The target is the C-terminal oligomerisation domain of an HscB-type co-chaperone protein from the fungus Rhizoctonia solani. Its site is a helical surface mixing acidic and hydrophobic side chains.

Target sequence: MPGPPNQSVQKDKAAAANYSSFVNKGYETLKSPLRRAEYLLSLRGTEMGETDSLEDQHFIMEIMDTRESVEEAESRSDLEGLLADNNAQVQGEIDAISNAFDSGDLQTAKEASVRLKYRLGVTDSINARLHDM

Starting nanobody, numbered sequentially: QVQLQESGGGLEQPGGSLRLSCATSGVTSSIQIMGWYRQAPGKQRELVATFSRRGRTLYADFVEGRFTISRDNAKNTVYLQMNGLRPEDTAVYYCHAYIWTSSGRTYEDYWGQGTQVTVSS

Modelled complex:
Amino acid sequence: MPGPPNQSVQKDKAAAANYSSFVNKGYETLKSPLRRAEYLLSLRGTEMGETDSLEDQHFIMEIMDTRESVEEAESRSDLEGLLADNNAQVQGEIDAISNAFDSGDLQTAKEASVRLKYRLGVTDSINARLHDM
Amino acid sequence: QVQLQESGGGLEQPGGSLRLSCATSGVTSSIQIMGWYRQAPGKQRELVATFSRRGRTLYADFVEGRFTISRDNAKNTVYLQMNGLRPEDTAVYYCHAYIWTSSGRTYEDYWGQGTQVTVSS
């Protein structure tokens, strides 16, 4: 569980600088749906876990298929199509996370957050390929 | 609406063969995964085999090379060729599809009604 850094009187000036850095990181965390979800889960004592269910197996197969499509894409147009599709799925996971927190279903929020993490990795891969074109 | 229709089940002798078929209809987008599950009386439904959109397959360990999943895209049909049948294979076999729905922004699982496979002891 995150908490304030350990502070001492000798480090008050350094702590003020670190506090400003921590506030900026906190603001960025709240702006990023995944970082926000991870933070909220940690406040409730829930860690993001490993995939080990049947639904996780299906999702992992889909992620592997998508990553192969990204690697094999030959045009900017193909990559932009893959990005648009993946962005829709990213938004779906963001919505699922929000809905799960609203209903207090931390396990569902955790599972959707794990899927979001994989989808954001796909986003990074697509953007890297688009940058290299 | 998405519908899955299984066929090909029946009664067989140990060592025999069956071919299960699953036809899909009502799909307006690509199916991400299709496959077969089975459920014996008093047991939980368990994976038998899956086939991904790009041709990746996954088989349960108990299959031991005896079953083969395949697909005919022209007919929107997935098959399970079951060879070397054993009494332990007796179960209801369900077709399964895993589909992304853009309207709901979620993955959905669809199931057929099941087809009985019985292997006499």
């Amino acid at each position: 569980m995150p908490g304030p850094p350990n502070q001492s009187v000798q480090k008050d000036k350094a702590a003020a600088a670190n506090y400003s850095s921590f506030v900026n990181k906190g603001y960025e965390t709240l702006k990023s749906p995944l970082r926000r979800a991870e933070y909220l889960l940690s406040l409730r004592g829930t860690e993001m876990g490993e995939t080990d269910s049947l639904e996780d197996q299906h999702f992992i197969m889909e992620i592997m298929d998508t990553r192969e499509s990204v690697e094999e894409a030959e045009s900017r147009s193909d990559l932009e199509g893959l990005l648009a599709d993946n962005n829709a799925q990213v938004q779906g996971e963001i919505d699922a996370i929000s809905n799960a927190f609203d209903s207090g279903d931390l396990q569902t929020a955790k599972e959707a957050s794990v899927r979001l993490k994989y989808r954001l990795g796909v986003t990074d891969s697509i953007n890297a390929r688009l940058h290299d074109m | 609406q998405v519908q899955l229709q299984e066929s090909g089940g029946g009664l067989e002798q140990p060592g025999g063969s069956l071919r299960l078929s699953c036809a899909t209809s009502g799909v307006t987008s690509s199916i991400q995964i299709m496959g077969w599950y089975r459920q014996a009386p008093g047991k939980q439904r368990e994976l038998v085999a899956t086939f991904s959109r790009r041709g990746r397959t996954l088989y349960a360990d108990f299959v031991e090379g005896r079953f083969t999943i395949s697909r005919d895209n022209a007919k929107n049909t997935v098959y399970l060729q079951m060879n070397g049948l054993r009494p332990e294979d007796t179960a209801v076999y369900y077709c399964h599809a895993y589909i992304w729905t853009s309207s709901g922004r979620t993955y959905e699982d669809y199931w057929g009604q099941g087809t009985q496979v019985t292997v006499s002891s």

The nanobody's CDR2 faces the target's acidic D65, E68 and E72, CDR1 lies by H58, M61 and E62, and CDR3 reaches toward Q89 and D95. Every structure and binding outcome here is computed, and none comes from an experiment.

## Position 33

Is the effect of I to Y at position 33 on affinity positive, negative, or null? Strongly negative, by prediction. The binder's I33 rests against the target's H58 and M61, whereas the mutant cannot be placed reliably. The larger ring probably does not fit there.

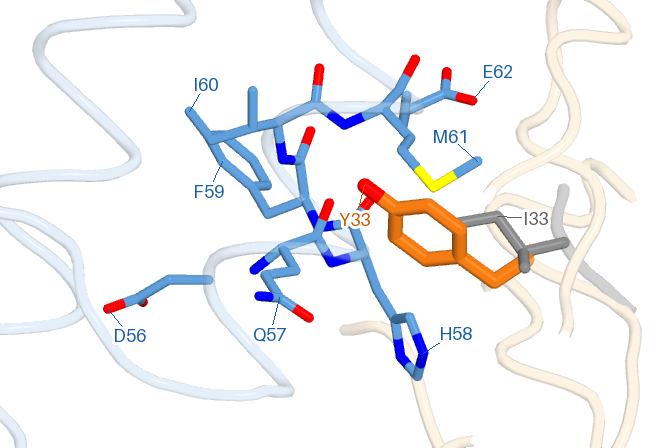
I to Y at position 33 near the target's H58 and M61, with the old side chain gray, the new one orange and target residues blue. In every panel, a dashed line is a polar contact in that particular model; the text counts only contacts that most of the models share.

## Positions 98 and 100

With Y to S at position 98 and W to L at position 100, is the nanobody a weaker or stronger partner? Weaker, the prediction suggests. In CDR3, Y98 touches the target's H58, and W100 its A88 and Q89. The mutant's placement is uncertain; lost aromatic surface may matter, but neither edit is tested alone.

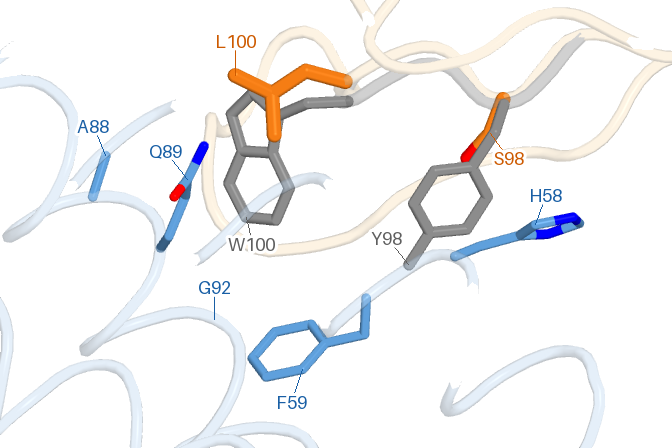
Y to S at position 98 and W to L at position 100, near the target's H58, A88 and Q89.

## Positions 32 and 107

Is binding impaired by Q to N at position 32 with Y to R at position 107? Not at all; predicted binding improves. The binder's N32 keeps contact with the target's E62 and adds a hydrogen bond to it. R107 trades the tyrosine's contacts with the target's F59, Q89 and R119 for a salt bridge to E55. The binder's W100 gains the target's F59 and E62, while R105 loses its bridge to D95. The credit cannot be divided, and both edits enter the running best.

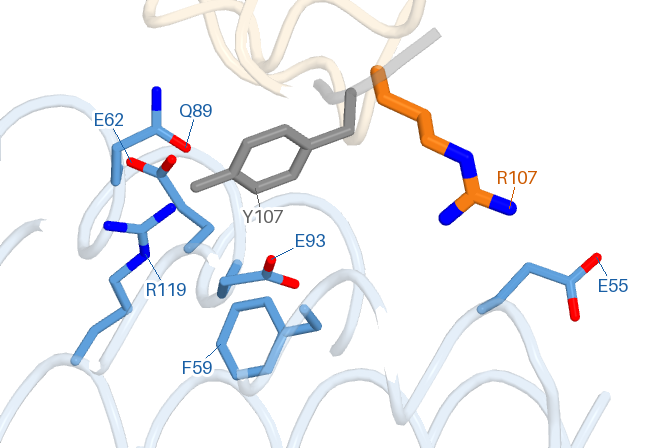
Y to R at position 107, near the target's E55, F59, Q89 and R119.

## Position 32

What's the verdict on N to R at position 32? Unfavorable: weaker computed binding. The binder's R32 leaves the target's E62 for a salt bridge with D65 and a hydrogen bond to S69, and the nanobody sits differently. An attractive new charge pair need not improve the whole interface.

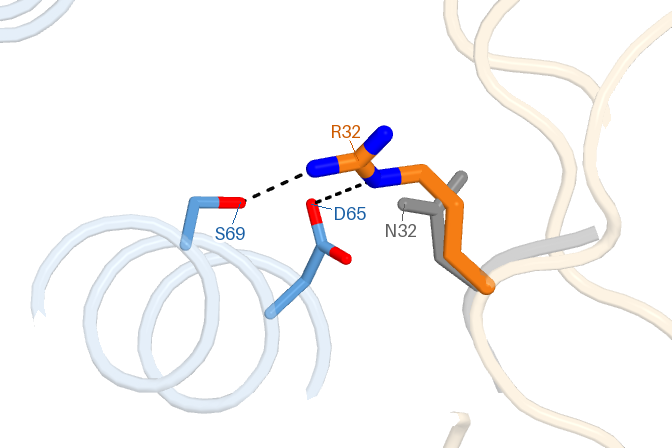
N to R at position 32, near the target's D65 and S69.

## Positions 34 and 54

What do M to T at position 34 and R to A at position 54 do to the complex? They weaken it greatly in the model, leaving no trustworthy arrangement. The binder's M34 has no lasting target contact. Its R54, however, forms salt bridges with the target's E68 and E72 and a hydrogen bond to S69, all beyond alanine's ability.

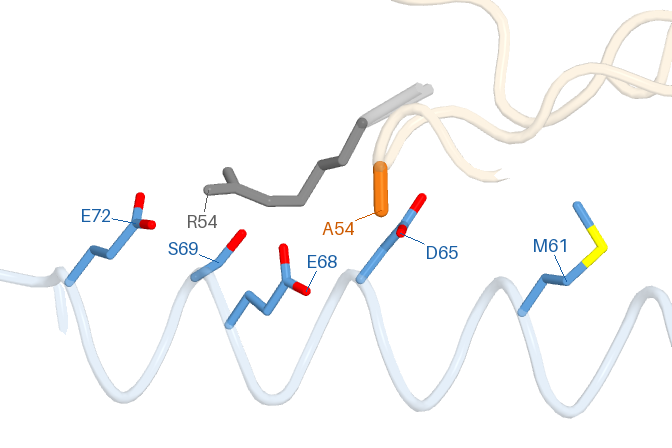
R to A at position 54, near the target's D65, E68, S69 and E72.

## Position 54

Is the binder improved by R to A at position 54 alone? It appears not; predicted binding worsens, and placement is again uncertain. This isolates the arginine, whose pairing with the target's E68 and E72 seems important. The drop is smaller than with the double edit, suggesting that the binder's M34 also helps, perhaps by supporting the fold.

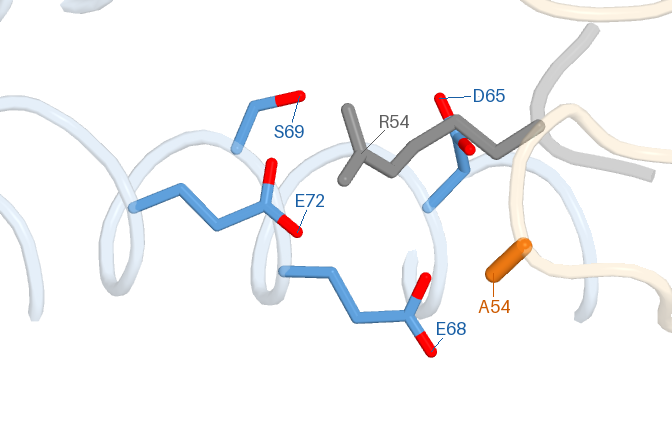
The lone edit of R to A at position 54, beside the target's E68 and E72.

## Position 98

Is the effect of Y to E at position 98 positive, negative, or null? Positive for predicted affinity. The binder gives up a ring against the target's H58 and puts a negative charge near E62, so local contacts do not explain the gain. Elsewhere, the binder's R53 loses its bridge to the target's E62, while R105 regains D95 and touches A88 and Q91, which may compensate. E98 joins the running best.

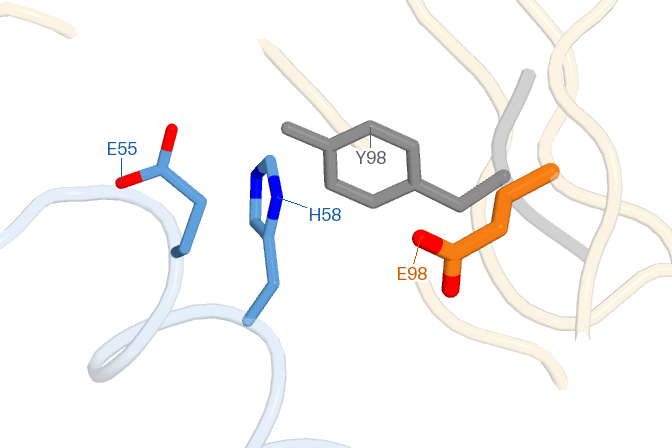
Y to E at position 98, near the target's E55 and H58.

## Positions 32 and 33

Do N to Q at position 32 and I to V at position 33 make a weaker or stronger partner? Much weaker, as modelled. Unlike N32, the binder's Q32 has no stable hold on the target's E62. V33 still touches the target's H58, but the binder's T50 loses its hydrogen bond to that histidine. Even conservative edits, taken together, can apparently disturb this fit.

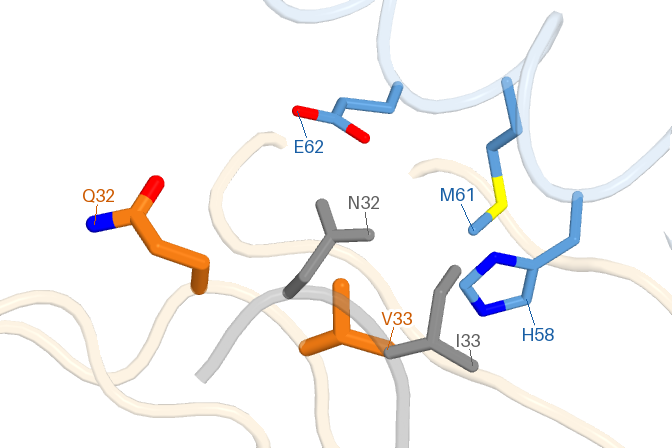
N to Q at position 32 and I to V at position 33, near the target's H58, M61 and E62.

## Positions 52 and 58

Is binding impaired by S to D at position 52 with L to F at position 58? Yes, severely, according to the prediction. The binder's S52 hydrogen-bonds to the target's D65, and its L58 lies against Q57 and M61. The mutant has no dependable placement. Aspartate may repel the target's D65, and phenylalanine may crowd its neighbors.

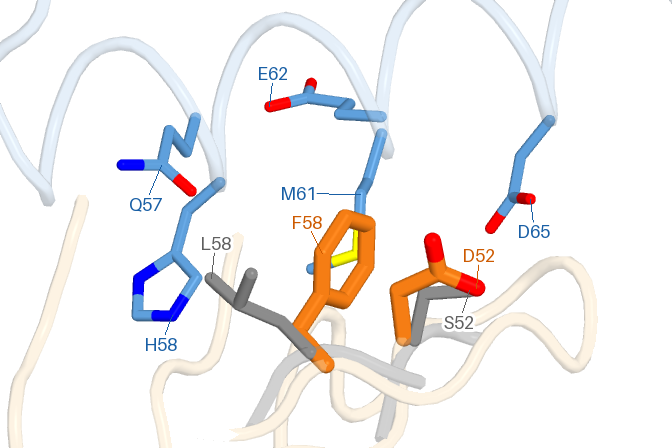
S to D at position 52 and L to F at position 58, near the target's Q57, M61 and D65.

## Positions 33 and 52

What's the verdict on I to G at position 33 with S to D at position 52? Very unfavorable: far weaker predicted binding, with the arrangement unresolved. Glycine removes the side chain touching the target's H58, and aspartate again replaces the serine bonded to its D65. Charge repulsion would fit both D52 mutants, though neither isolates it.

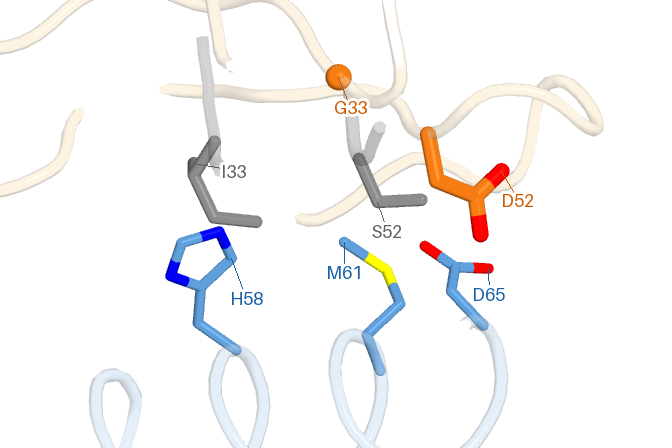
I to G at position 33 and S to D at position 52, near the target's H58, M61 and D65.

## Positions 98 and 107

What do E to Q at position 98 and R to L at position 107 do to the complex? They strengthen it, by computation. The binder's E98 lies near the target's like-charged E62, while R107, now bridging to E62, sits close to the target's positive R115 and R119. Q98 makes no lasting contact and L107 only grazes E62. Relief from repulsion plausibly outweighs losing that bridge and the hydrogen bond from the binder's N32. Both edits pass into the running best.

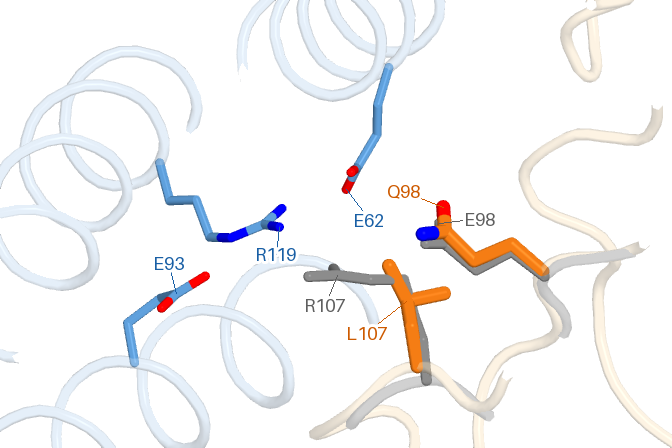
E to Q at position 98 and R to L at position 107, near the target's E62, E93 and R119.

## Positions 53 and 56

Is the binder improved by R to P at position 53 with R to F at position 56? It appears not; expected binding falls sharply, with no reliable placement. The binder's R53 backbone hydrogen-bonds to the target's D65, and proline could disrupt that. R56 lies along the target's M61 and M64 and bridges to D65 and E68, a charged role phenylalanine cannot fill.

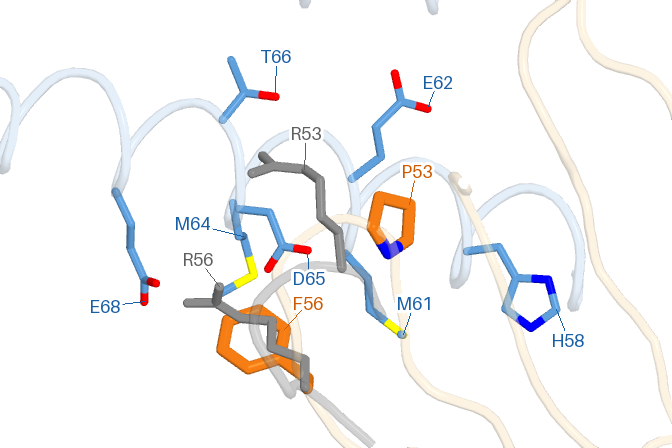
R to P at position 53 and R to F at position 56, near the target's M64, D65 and E68.

## Positions 54 and 100

Is the effect of R to W at position 54 with W to Y at position 100 positive, negative, or null? Strongly negative for predicted affinity, and the mutant's placement is unclear. Like alanine, tryptophan cannot replace R54's salt bridges to the target's E68 and E72. The binder's W100 touches the target's E62 and Q89, so a smaller ring may add to the loss.

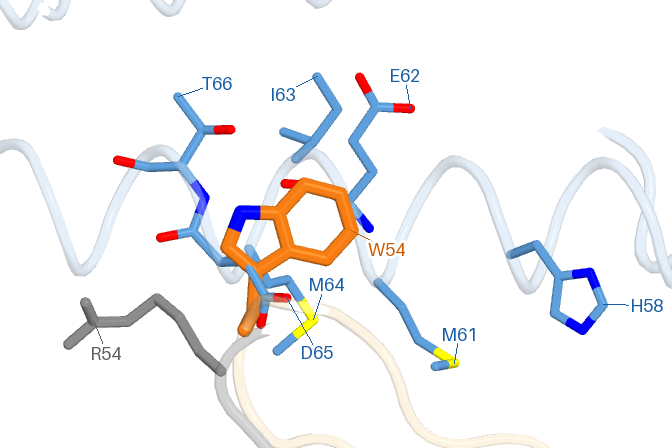
R to W at position 54, with the target's M61, M64 and D65.

## Positions 56 and 103

Do R to N at position 56 and S to R at position 103 make a weaker or stronger partner? Far weaker, the model suggests, without settling on an arrangement. Asparagine lacks the reach and charge that link the binder's R56 to the target's D65 and E68. S103 merely brushes the target's A88, and the part arginine plays there is unknown.

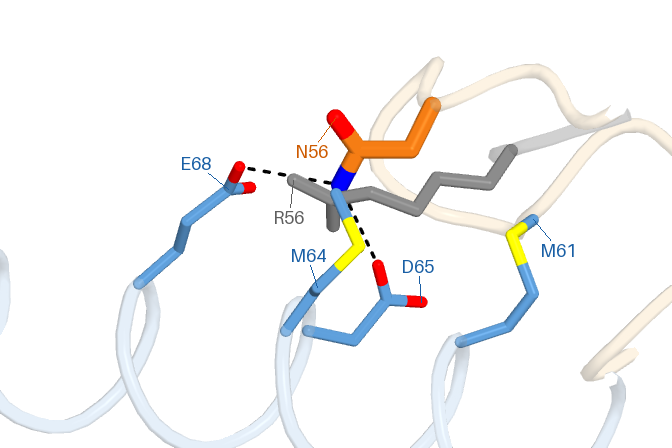
R to N at position 56, near the target's M61, M64, D65 and E68.

## Positions 32 and 58

Is binding impaired by N to R at position 32 with L to E at position 58? Yes, heavily in the prediction, and no convincing placement emerges. The binder's N32 touches the target's E62, and arginine there has already fared poorly alone. Glutamate probably adds a penalty by bringing charge where the binder's L58 meets the target's Q57 and hydrophobic M61.

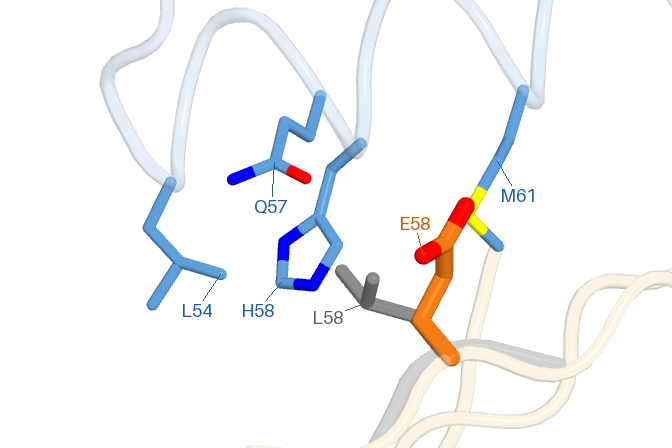
L to E at position 58, near the target's Q57 and M61.

## Positions 103 and 104

What's the verdict on S to I at position 103 with G to P at position 104? Very unfavorable: much weaker modelled binding. The old residues only skim the target around A88 and Q89, and the new ones make no lasting contact. The binder's R105 loses the target's A88 and Q91 and gains D85, while its Y37 loses L54. The edits may reshape CDR3, since proline restricts a backbone that glycine leaves flexible.

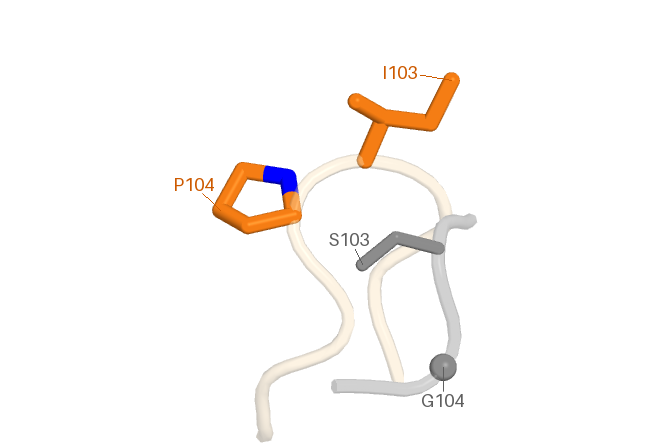
S to I at position 103 and G to P at position 104, with no target residue close enough to draw.

## What the target wants

The overall best carries N32, Q98 and L107. It is predicted to bind far better than the start, with a confidently modelled interface.

Its sequence: QVQLQESGGGLEQPGGSLRLSCATSGVTSSINIMGWYRQAPGKQRELVATFSRRGRTLYADFVEGRFTISRDNAKNTVYLQMNGLRPEDTAVYYCHAQIWTSSGRTLEDYWGQGTQVTVSS

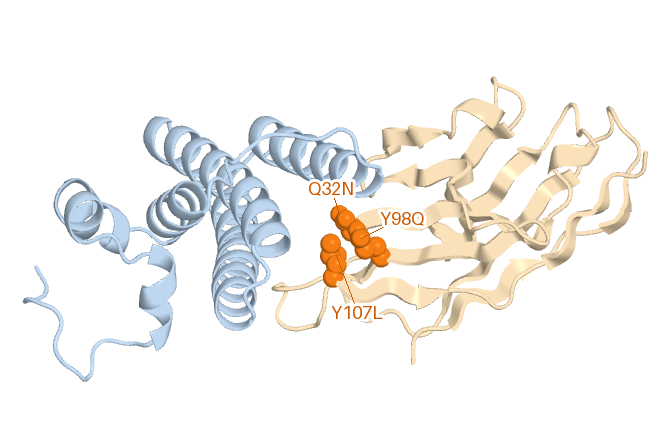
The whole final complex, with the target pale blue, the binder pale orange and side chains that differ from the start as orange spheres.

The predictions favor long, positive side chains at binder positions 54 and 56, facing the target's D65, E68 and E72, with small, neutral S52 and the R53 backbone bonding to D65. They favor moderately sized hydrophobic residues at binder positions 33 and 58, against the target's H58 and M61, and asparagine at 32 beside its E62. In CDR3 they retain W100 against the target's E62 and Q89 and R105 paired with its D95, and prefer uncharged residues at 98 and 107.

They disfavor removing R54, or placing tyrosine at binder position 33 or arginine at 32. On the less direct evidence of paired edits, they also disfavor acids at 52 and 58, replacing R56, and proline at 53 or 104.